Client: An isoleucine on one of the target's helices lies against both CDR1 and CDR3 of my nanobody. The target is bS18, a small ribosomal subunit protein from Alphaproteobacteria.

Target sequence: MPKSLVFRKKSDPIEGKLIDYKNLELLKAYLTPRGKILPSRITGVTPKNQRRLATAIKRARYLGLLPYVRNNK

Starting nanobody: QVQLQESGGGLVQPGGSLRLSCAASGFLENYALLRWYRQAPGEEREFVAFINTETGGKNYADSVKGRFTISRDNGKNTLYLQMNSLKPEDTAVYFCVAVDWSGRNSWGQGTQVTVSS

In silico complex, binder last:
């Protein structure tokens, strides 16, 4: 199997999407239980789209829709 | 790496349903994400859906959202893809993928889904 296809547009789950910060089910798919954002090499999100995803998560946290990262453990 | 085997593919009419299964030789809970990809003849592989093993969060390609559902058995060794309202453009070989915490992928062999009248 070719190893190099992770960042192709058809492999990126959010390519071409408007990321809705209110779509919590979608955003939670990209988080650990502690709230950290999964690395793009795991999710297959391109580097540019990773920034868009992080912005949506930050907005959801600011508005109280998602918790901030829990580091007390 | 885990060994993955897809099943449940077949020939179905437009509007029909299929459920794909992906059986694993190891514990799928040891992986970060479980995914389905598909590949139509002459095209590149295309993301279909994934499930986050830790949070249960799910993500779908826009082309399948509302029609397909990704899920896991409570036994943790089988990944499913329920496909409803199938269309001819869903015709492809479907692959399951387990992504470990280092970002390495384990791929199944694929199962053919054909949607035609």
């Amino acid at each position: 199997m070719p190893k190099s296809l992770v960042f192709r547009k058809k492999s990126d789950p959010i390519e071409g999407k408007l990321i809705d910060y209110k779509n919590l089910e979608l955003l939670k798919a990209y988080l650990t239980p502690r709230g950290k954002i999964l690395p793009s090499r795991i999710t297959g999100v391109t580097p540019k789209n990773q920034r868009r995803l992080a912005t949506a998560i930050k907005r959801a946290r600011y508005l109280g829709l998602l918790p901030y990262v829990r580091n007390n453990k | 790496q885990v060994q993955l085997q897809e099943s449940g593919g077949g020939l179905v009419q437009p509007g029909g349903s299929l459920r794909l299964s992906c059986a694993a030789s190891g514990f799928l809970e040891n992986y970060a994400l479980l995914r389905w990809y598909r590949q139509a003849p002459g095209e590149e592989r295309e993301f279909v859906a994934f499930i986050n093993t830790e949070t249960g969060g799910k993500n779908y390609a826009d082309s399948v959202k509302g029609r397909f559902t990704i899920s896991r058995d409570n036994g943790k060794n089988t990944l499913y893809l329920q496909m409803n309202s199938l269309k001819p453009e869903d015709t492809a070989v479907y692959f399951c993928v387990a992504v470990d915490w280092s970002g390495r992928n384990s791929w199944g062999q694929g199962t053919q889904v054909t949607v035609s009248s």

Consultant: That is Ile42, numbering each chain sequentially rather than by an antibody scheme. The binder's CDR2 lies along target residues Lys28 to Pro33, and its framework meets Lys10, Ser11 and Lys17. All structures and outcomes here are computed, with predicted complexes judged at their interface, and none is measured.

Client: What does mutating binder Asn105 to Arg in CDR3 do?

Consultant: The mutant comes out ahead in the prediction and becomes the parent sequence. Asn has no steady contact, whereas the longer Arg hydrogen bonds to the target backbone at Arg41 and Ile42. That reach probably outweighs losses elsewhere, including binder Glu44's salt bridge to target Arg8.

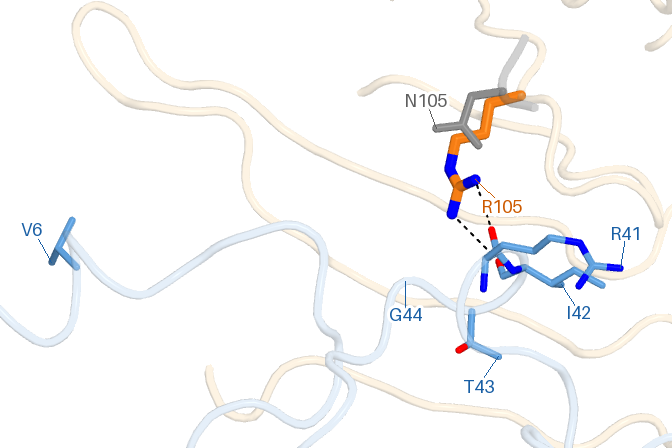
Asn105 to Arg, with the old side chain gray, the new one orange, and target residues including Arg41 and Ile42 blue. Throughout, dashed lines are the polar contacts of just the one model drawn; only those that persist from model to model count as bonds in the text.

Client: And Val99 to Gly, also in CDR3?

Consultant: It ranks far lower. Val rests against target Ile42, and with Gly the model cannot place the binder reliably. Removing the side chain presumably costs a hydrophobic contact and may loosen the loop.

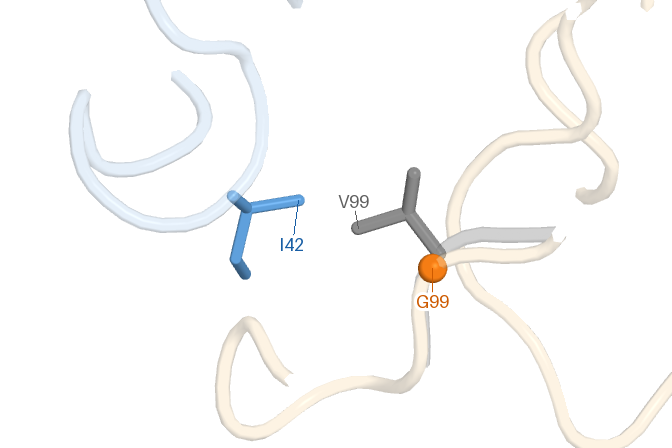
Val99 to Gly beside target Ile42.

Client: What about Asn59 to Tyr in CDR2?

Consultant: That is a poorer predicted binder. Asn touches target Leu26 and Tyr30 and hydrogen bonds to the latter. The mutant's placement is uncertain, so I can only infer that a large ring fits this polar contact badly.

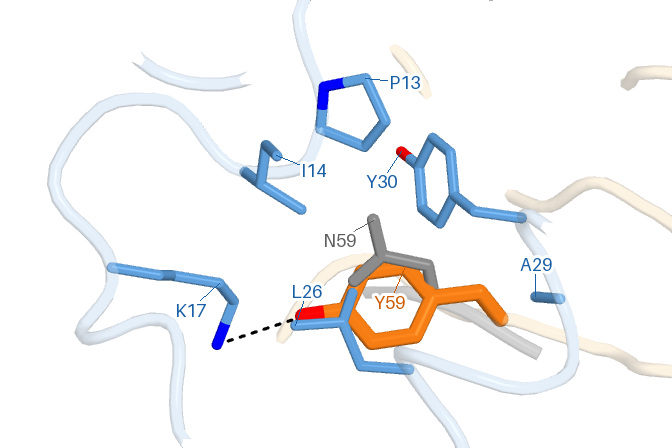
Asn59 to Tyr near target Leu26 and Tyr30.

Client: How does Leu33 to Glu in CDR1 fare?

Consultant: It is predicted to destabilize the complex greatly. Leu sits against target Ile42 and Thr43, while Glu yields no trustworthy arrangement. Burying a carboxylate against a hydrophobic side chain is likely to be costly.

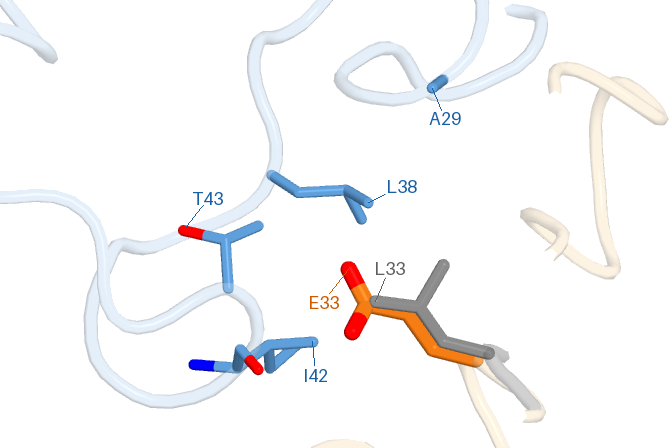
Leu33 to Glu near target Ile42 and Thr43.

Client: And Thr55 to Tyr in CDR2?

Consultant: This mutant comes out behind in the prediction. Thr hydrogen bonds to the backbone of target Lys28. Tyr instead lies along Leu31, Thr32 and Pro33 and bonds to the Pro33 backbone. The broader contact brings no benefit, perhaps because the ring is awkward to accommodate.

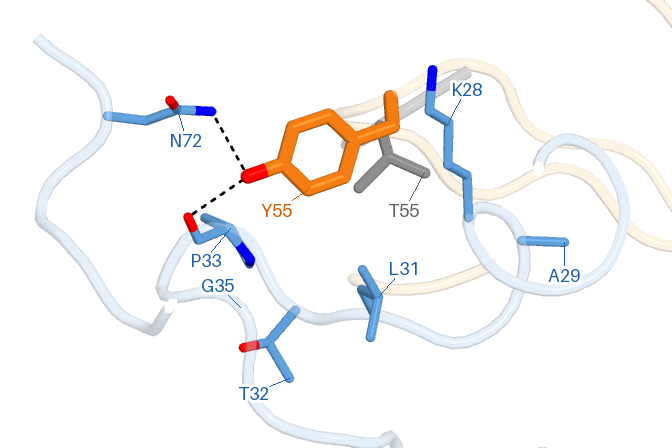
Thr55 to Tyr near target Lys28, Leu31, Thr32 and Pro33.

Client: What happens with Gly57 to Arg in the same loop?

Consultant: It ranks higher and becomes the parent sequence. Gly only grazes target Glu25, Lys28 and Ala29, whereas Arg lies against Lys28 and Ala29. That packing seems to outweigh having two positive charges close together. Binder Thr55 also trades its Lys28 hydrogen bond for contact with target Pro33.

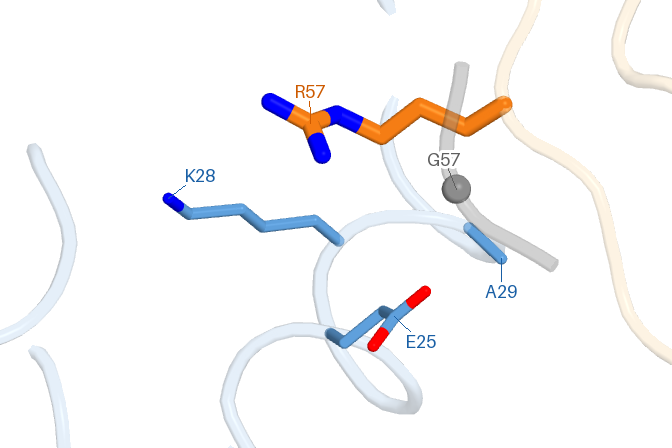
Gly57 to Arg beside target Glu25, Lys28 and Ala29.

Client: Then what about Arg57 to Asn?

Consultant: The prediction is essentially unchanged, so Arg stays. Asn keeps both contacts, with target Lys28 and Ala29, and removes the like-charge pairing. This suggests that the positive charge is neither essential nor much of a burden.

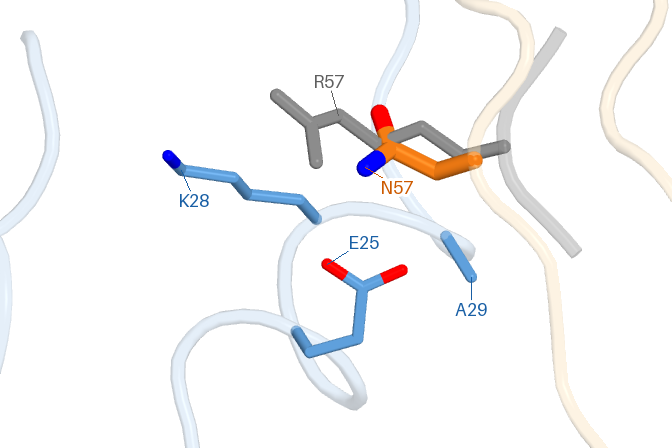
Arg57 to Asn beside target Lys28 and Ala29.

Client: And Arg57 to Val?

Consultant: Val makes a poorer predicted binder. It touches target Ala29 but no longer Lys28, and binder Asn59 loses its packing against target Tyr30. The short, branched side chain may lack the reach.

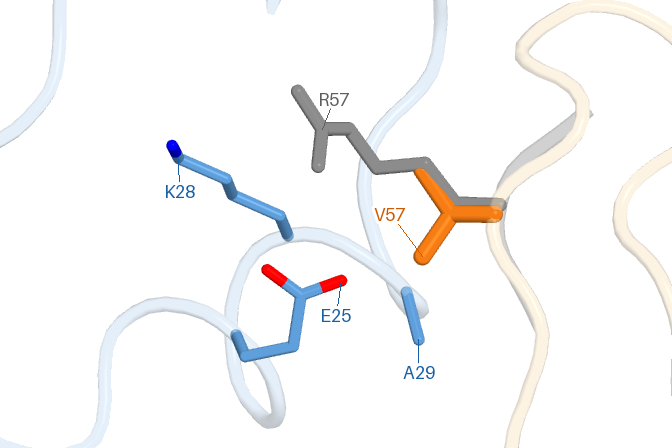
Arg57 to Val beside target Lys28 and Ala29.

Client: In CDR1, what does Leu33 to Tyr do?

Consultant: It falls far behind in the prediction. Leu's fit against target Ile42 and Thr43 gives way to a complex too uncertain to interpret. Taken with the Glu mutant, this suggests a space suited to a medium-sized, nonpolar side chain.

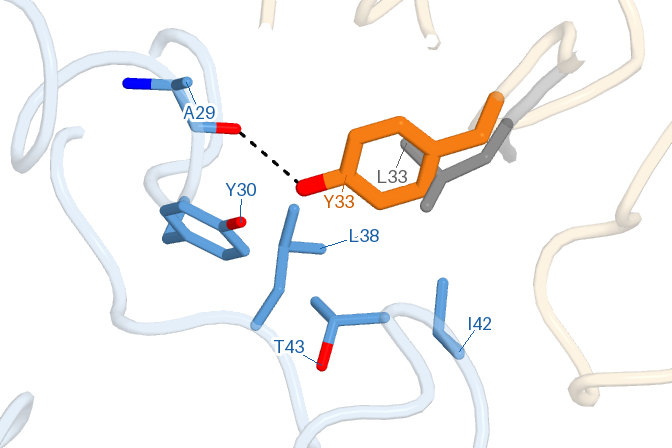
Leu33 to Tyr near target Ile42 and Thr43.

Client: How about Phe50 to Val in CDR2?

Consultant: That mutation is predicted to destabilize the complex severely. The Phe ring spans target Pro13, Ala29 and Tyr30, and with Val no dependable binding geometry emerges. Val is hydrophobic too, but probably too small to bridge those residues.

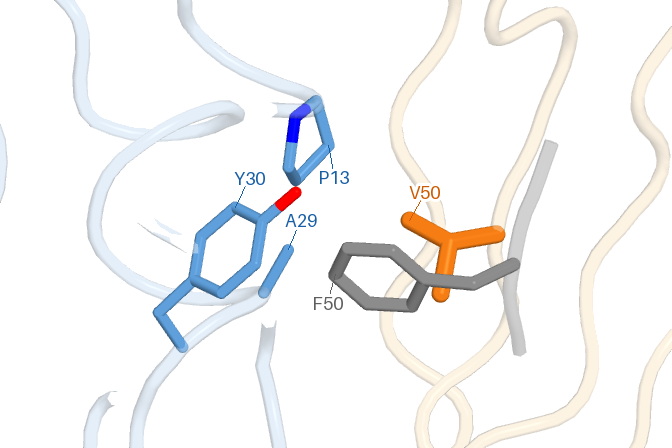
Phe50 to Val near target Pro13, Ala29 and Tyr30.

Client: And Gly103 to Glu in CDR3?

Consultant: It ranks lower. Gly hardly meets target Arg41 and Ile42, while Glu presses against both. However, no salt bridge with Arg41 appears, and binder Arg105 loses its hydrogen bond to the Ile42 backbone. The added side chain may disturb a more useful neighbor.

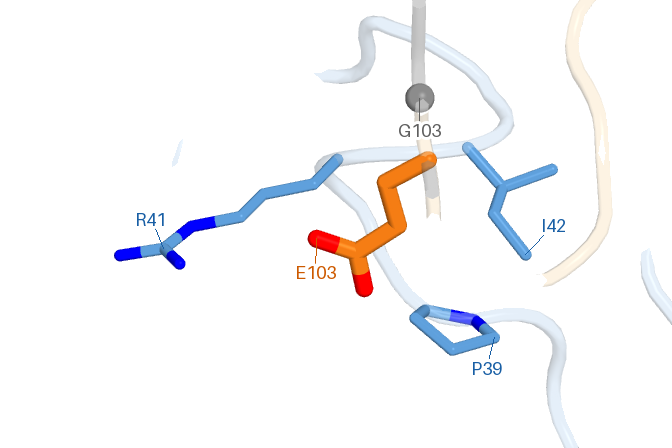
Gly103 to Glu beside target Arg41 and Ile42.

Client: What does Thr55 to Tyr do now that the parent sequence carries Arg57?

Consultant: Here it is a much poorer predicted binder. Thr and Tyr both touch target Pro33, so the contacts do not explain the drop. On either background, the prediction prefers the smaller residue.

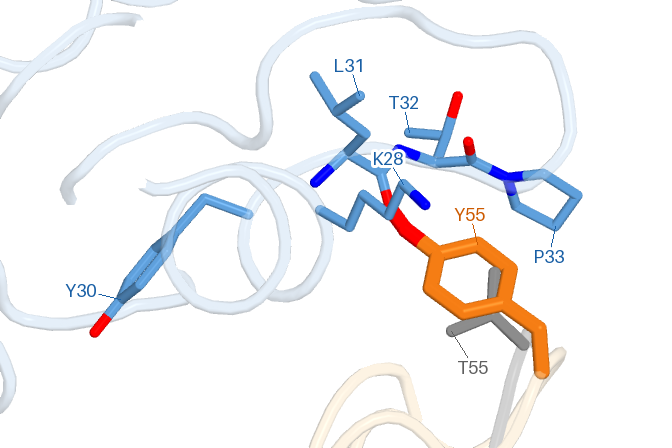
Thr55 to Tyr near target Pro33.

Client: What about Arg35 to Ser in CDR1?

Consultant: The mutant comes out far ahead in the prediction and becomes the parent sequence. Arg hydrogen bonds to the target backbone at Ser11 and Thr43, while Ser has no lasting contact. Elsewhere, binder Tyr37 now bonds to the Ser11 backbone, and binder Glu46 meets target Lys10. Binder Asn59 gains a bond to the target's Pro13 backbone, though it stops packing against Tyr30. Removing a bulky, charged side chain may let the surrounding surfaces settle together.

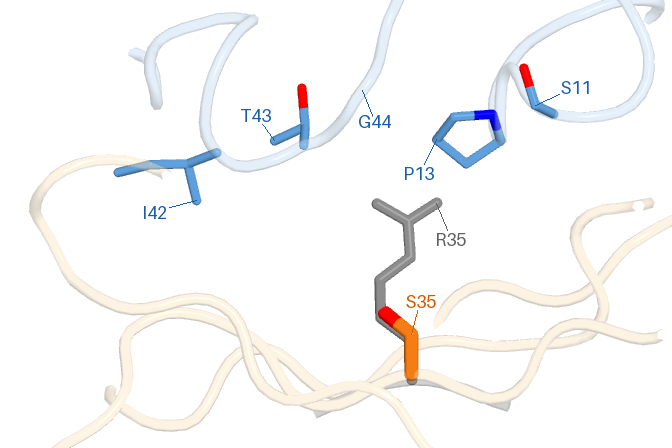
Arg35 to Ser near target Ser11, Pro13 and Thr43.

Client: With that in place, how does Arg57 to Phe fare?

Consultant: It ranks lower. Phe keeps the contacts with target Lys28 and Ala29, and binder Asn59 regains its packing against target Tyr30, so lost contact is no explanation. Since Asn is tolerated, a polar side chain may suit the lysine's surroundings better.

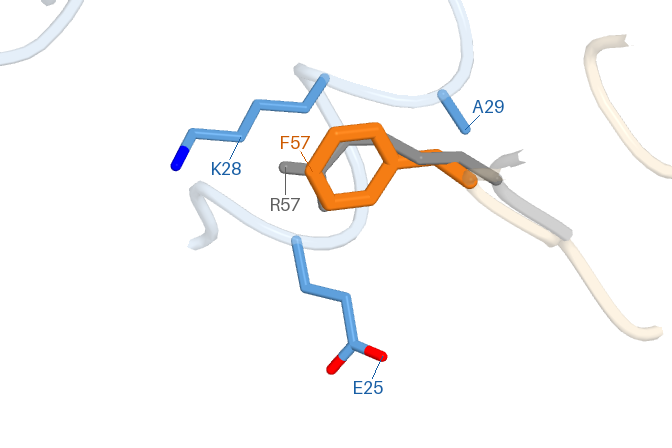
Arg57 to Phe beside target Lys28 and Ala29.

Client: And Arg57 to Ser?

Consultant: Ser comes out behind in the prediction. Like Val, it reaches target Ala29 but misses Lys28. Polarity apparently needs enough length to go with it.

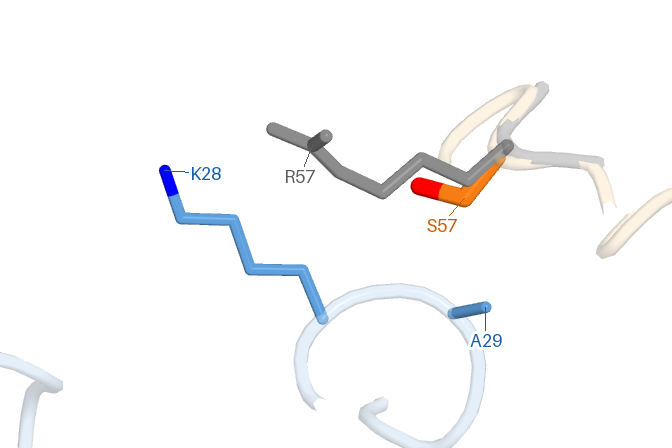
Arg57 to Ser beside target Lys28 and Ala29.

Client: What if the mutation is Arg57 to Gly?

Consultant: That reversal is predicted to destabilize the complex sharply. Gly loses target Lys28 and only brushes Ala29. Binder Asn59 also loses its bond to the target's Pro13 backbone, and added contacts with target Thr32 and Tyr30 do not compensate. A side chain here may help seat the whole loop.

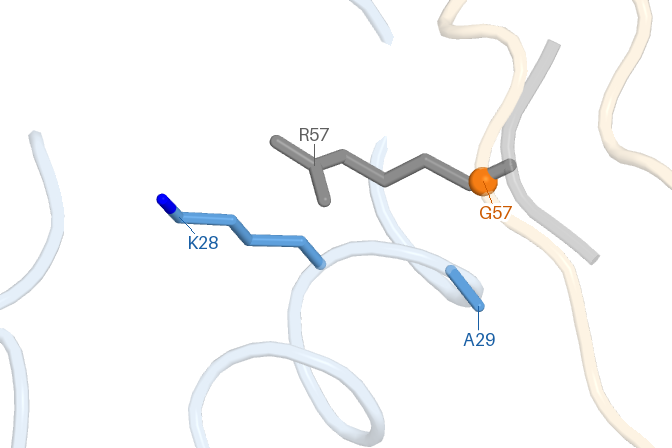
Arg57 to Gly beside target Lys28 and Ala29.

Client: How about Glu54 to Met in CDR2?

Consultant: The two rank about level, so Glu stays. Glu touches target Pro33, and Met adds Thr32 without a clear gain. Neither the negative charge nor the extra nonpolar contact seems to matter much.

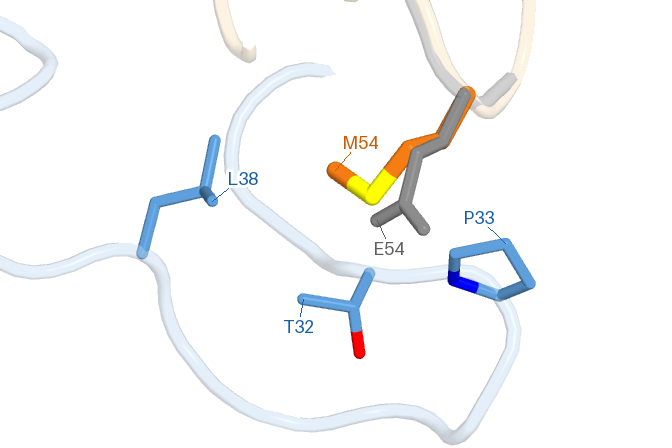
Glu54 to Met near target Thr32 and Pro33.

Client: Which design is best overall?

Consultant: The one combining Asn105 to Arg, Gly57 to Arg and Arg35 to Ser. It is a far better predicted binder than the start, with a confidently modelled interface.

Its sequence is: QVQLQESGGGLVQPGGSLRLSCAASGFLENYALLSWYRQAPGEEREFVAFINTETGRKNYADSVKGRFTISRDNGKNTLYLQMNSLKPEDTAVYFCVAVDWSGRRSWGQGTQVTVSS

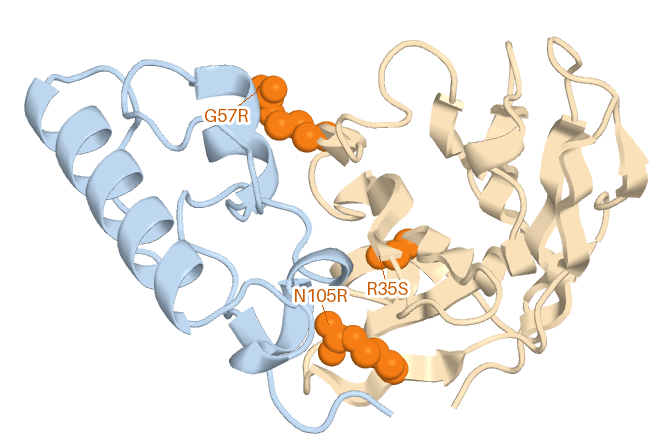
The whole final complex, with the target pale blue, the binder pale orange and side chains that differ from the start as orange spheres.

Client: So what does this target want from a binder?

Consultant: The predictions favor nonpolar side chains around target Ile42, supplied by binder Leu33 and Val99, and a large ring, Phe50, across target Pro13, Ala29 and Tyr30. They also favor hydrogen bonds to the target backbone, from Arg105 at Arg41 and Ile42, and from a compact Asn59 at Pro13. Binder position 57 does best with a polar side chain that reaches target Lys28, and position 35 with little Ser rather than Arg. Framework Glu43 and Asp62 form salt bridges with target Lys10 and Lys17, although no mutant tests them.

The predictions disfavor shrinking binder position 50 or 99, placing charge or an aromatic ring at 33, adding Tyr at 55 or 59, and putting Glu at 103. At 57, they disfavor Phe and any residue too short to meet the target's lysine.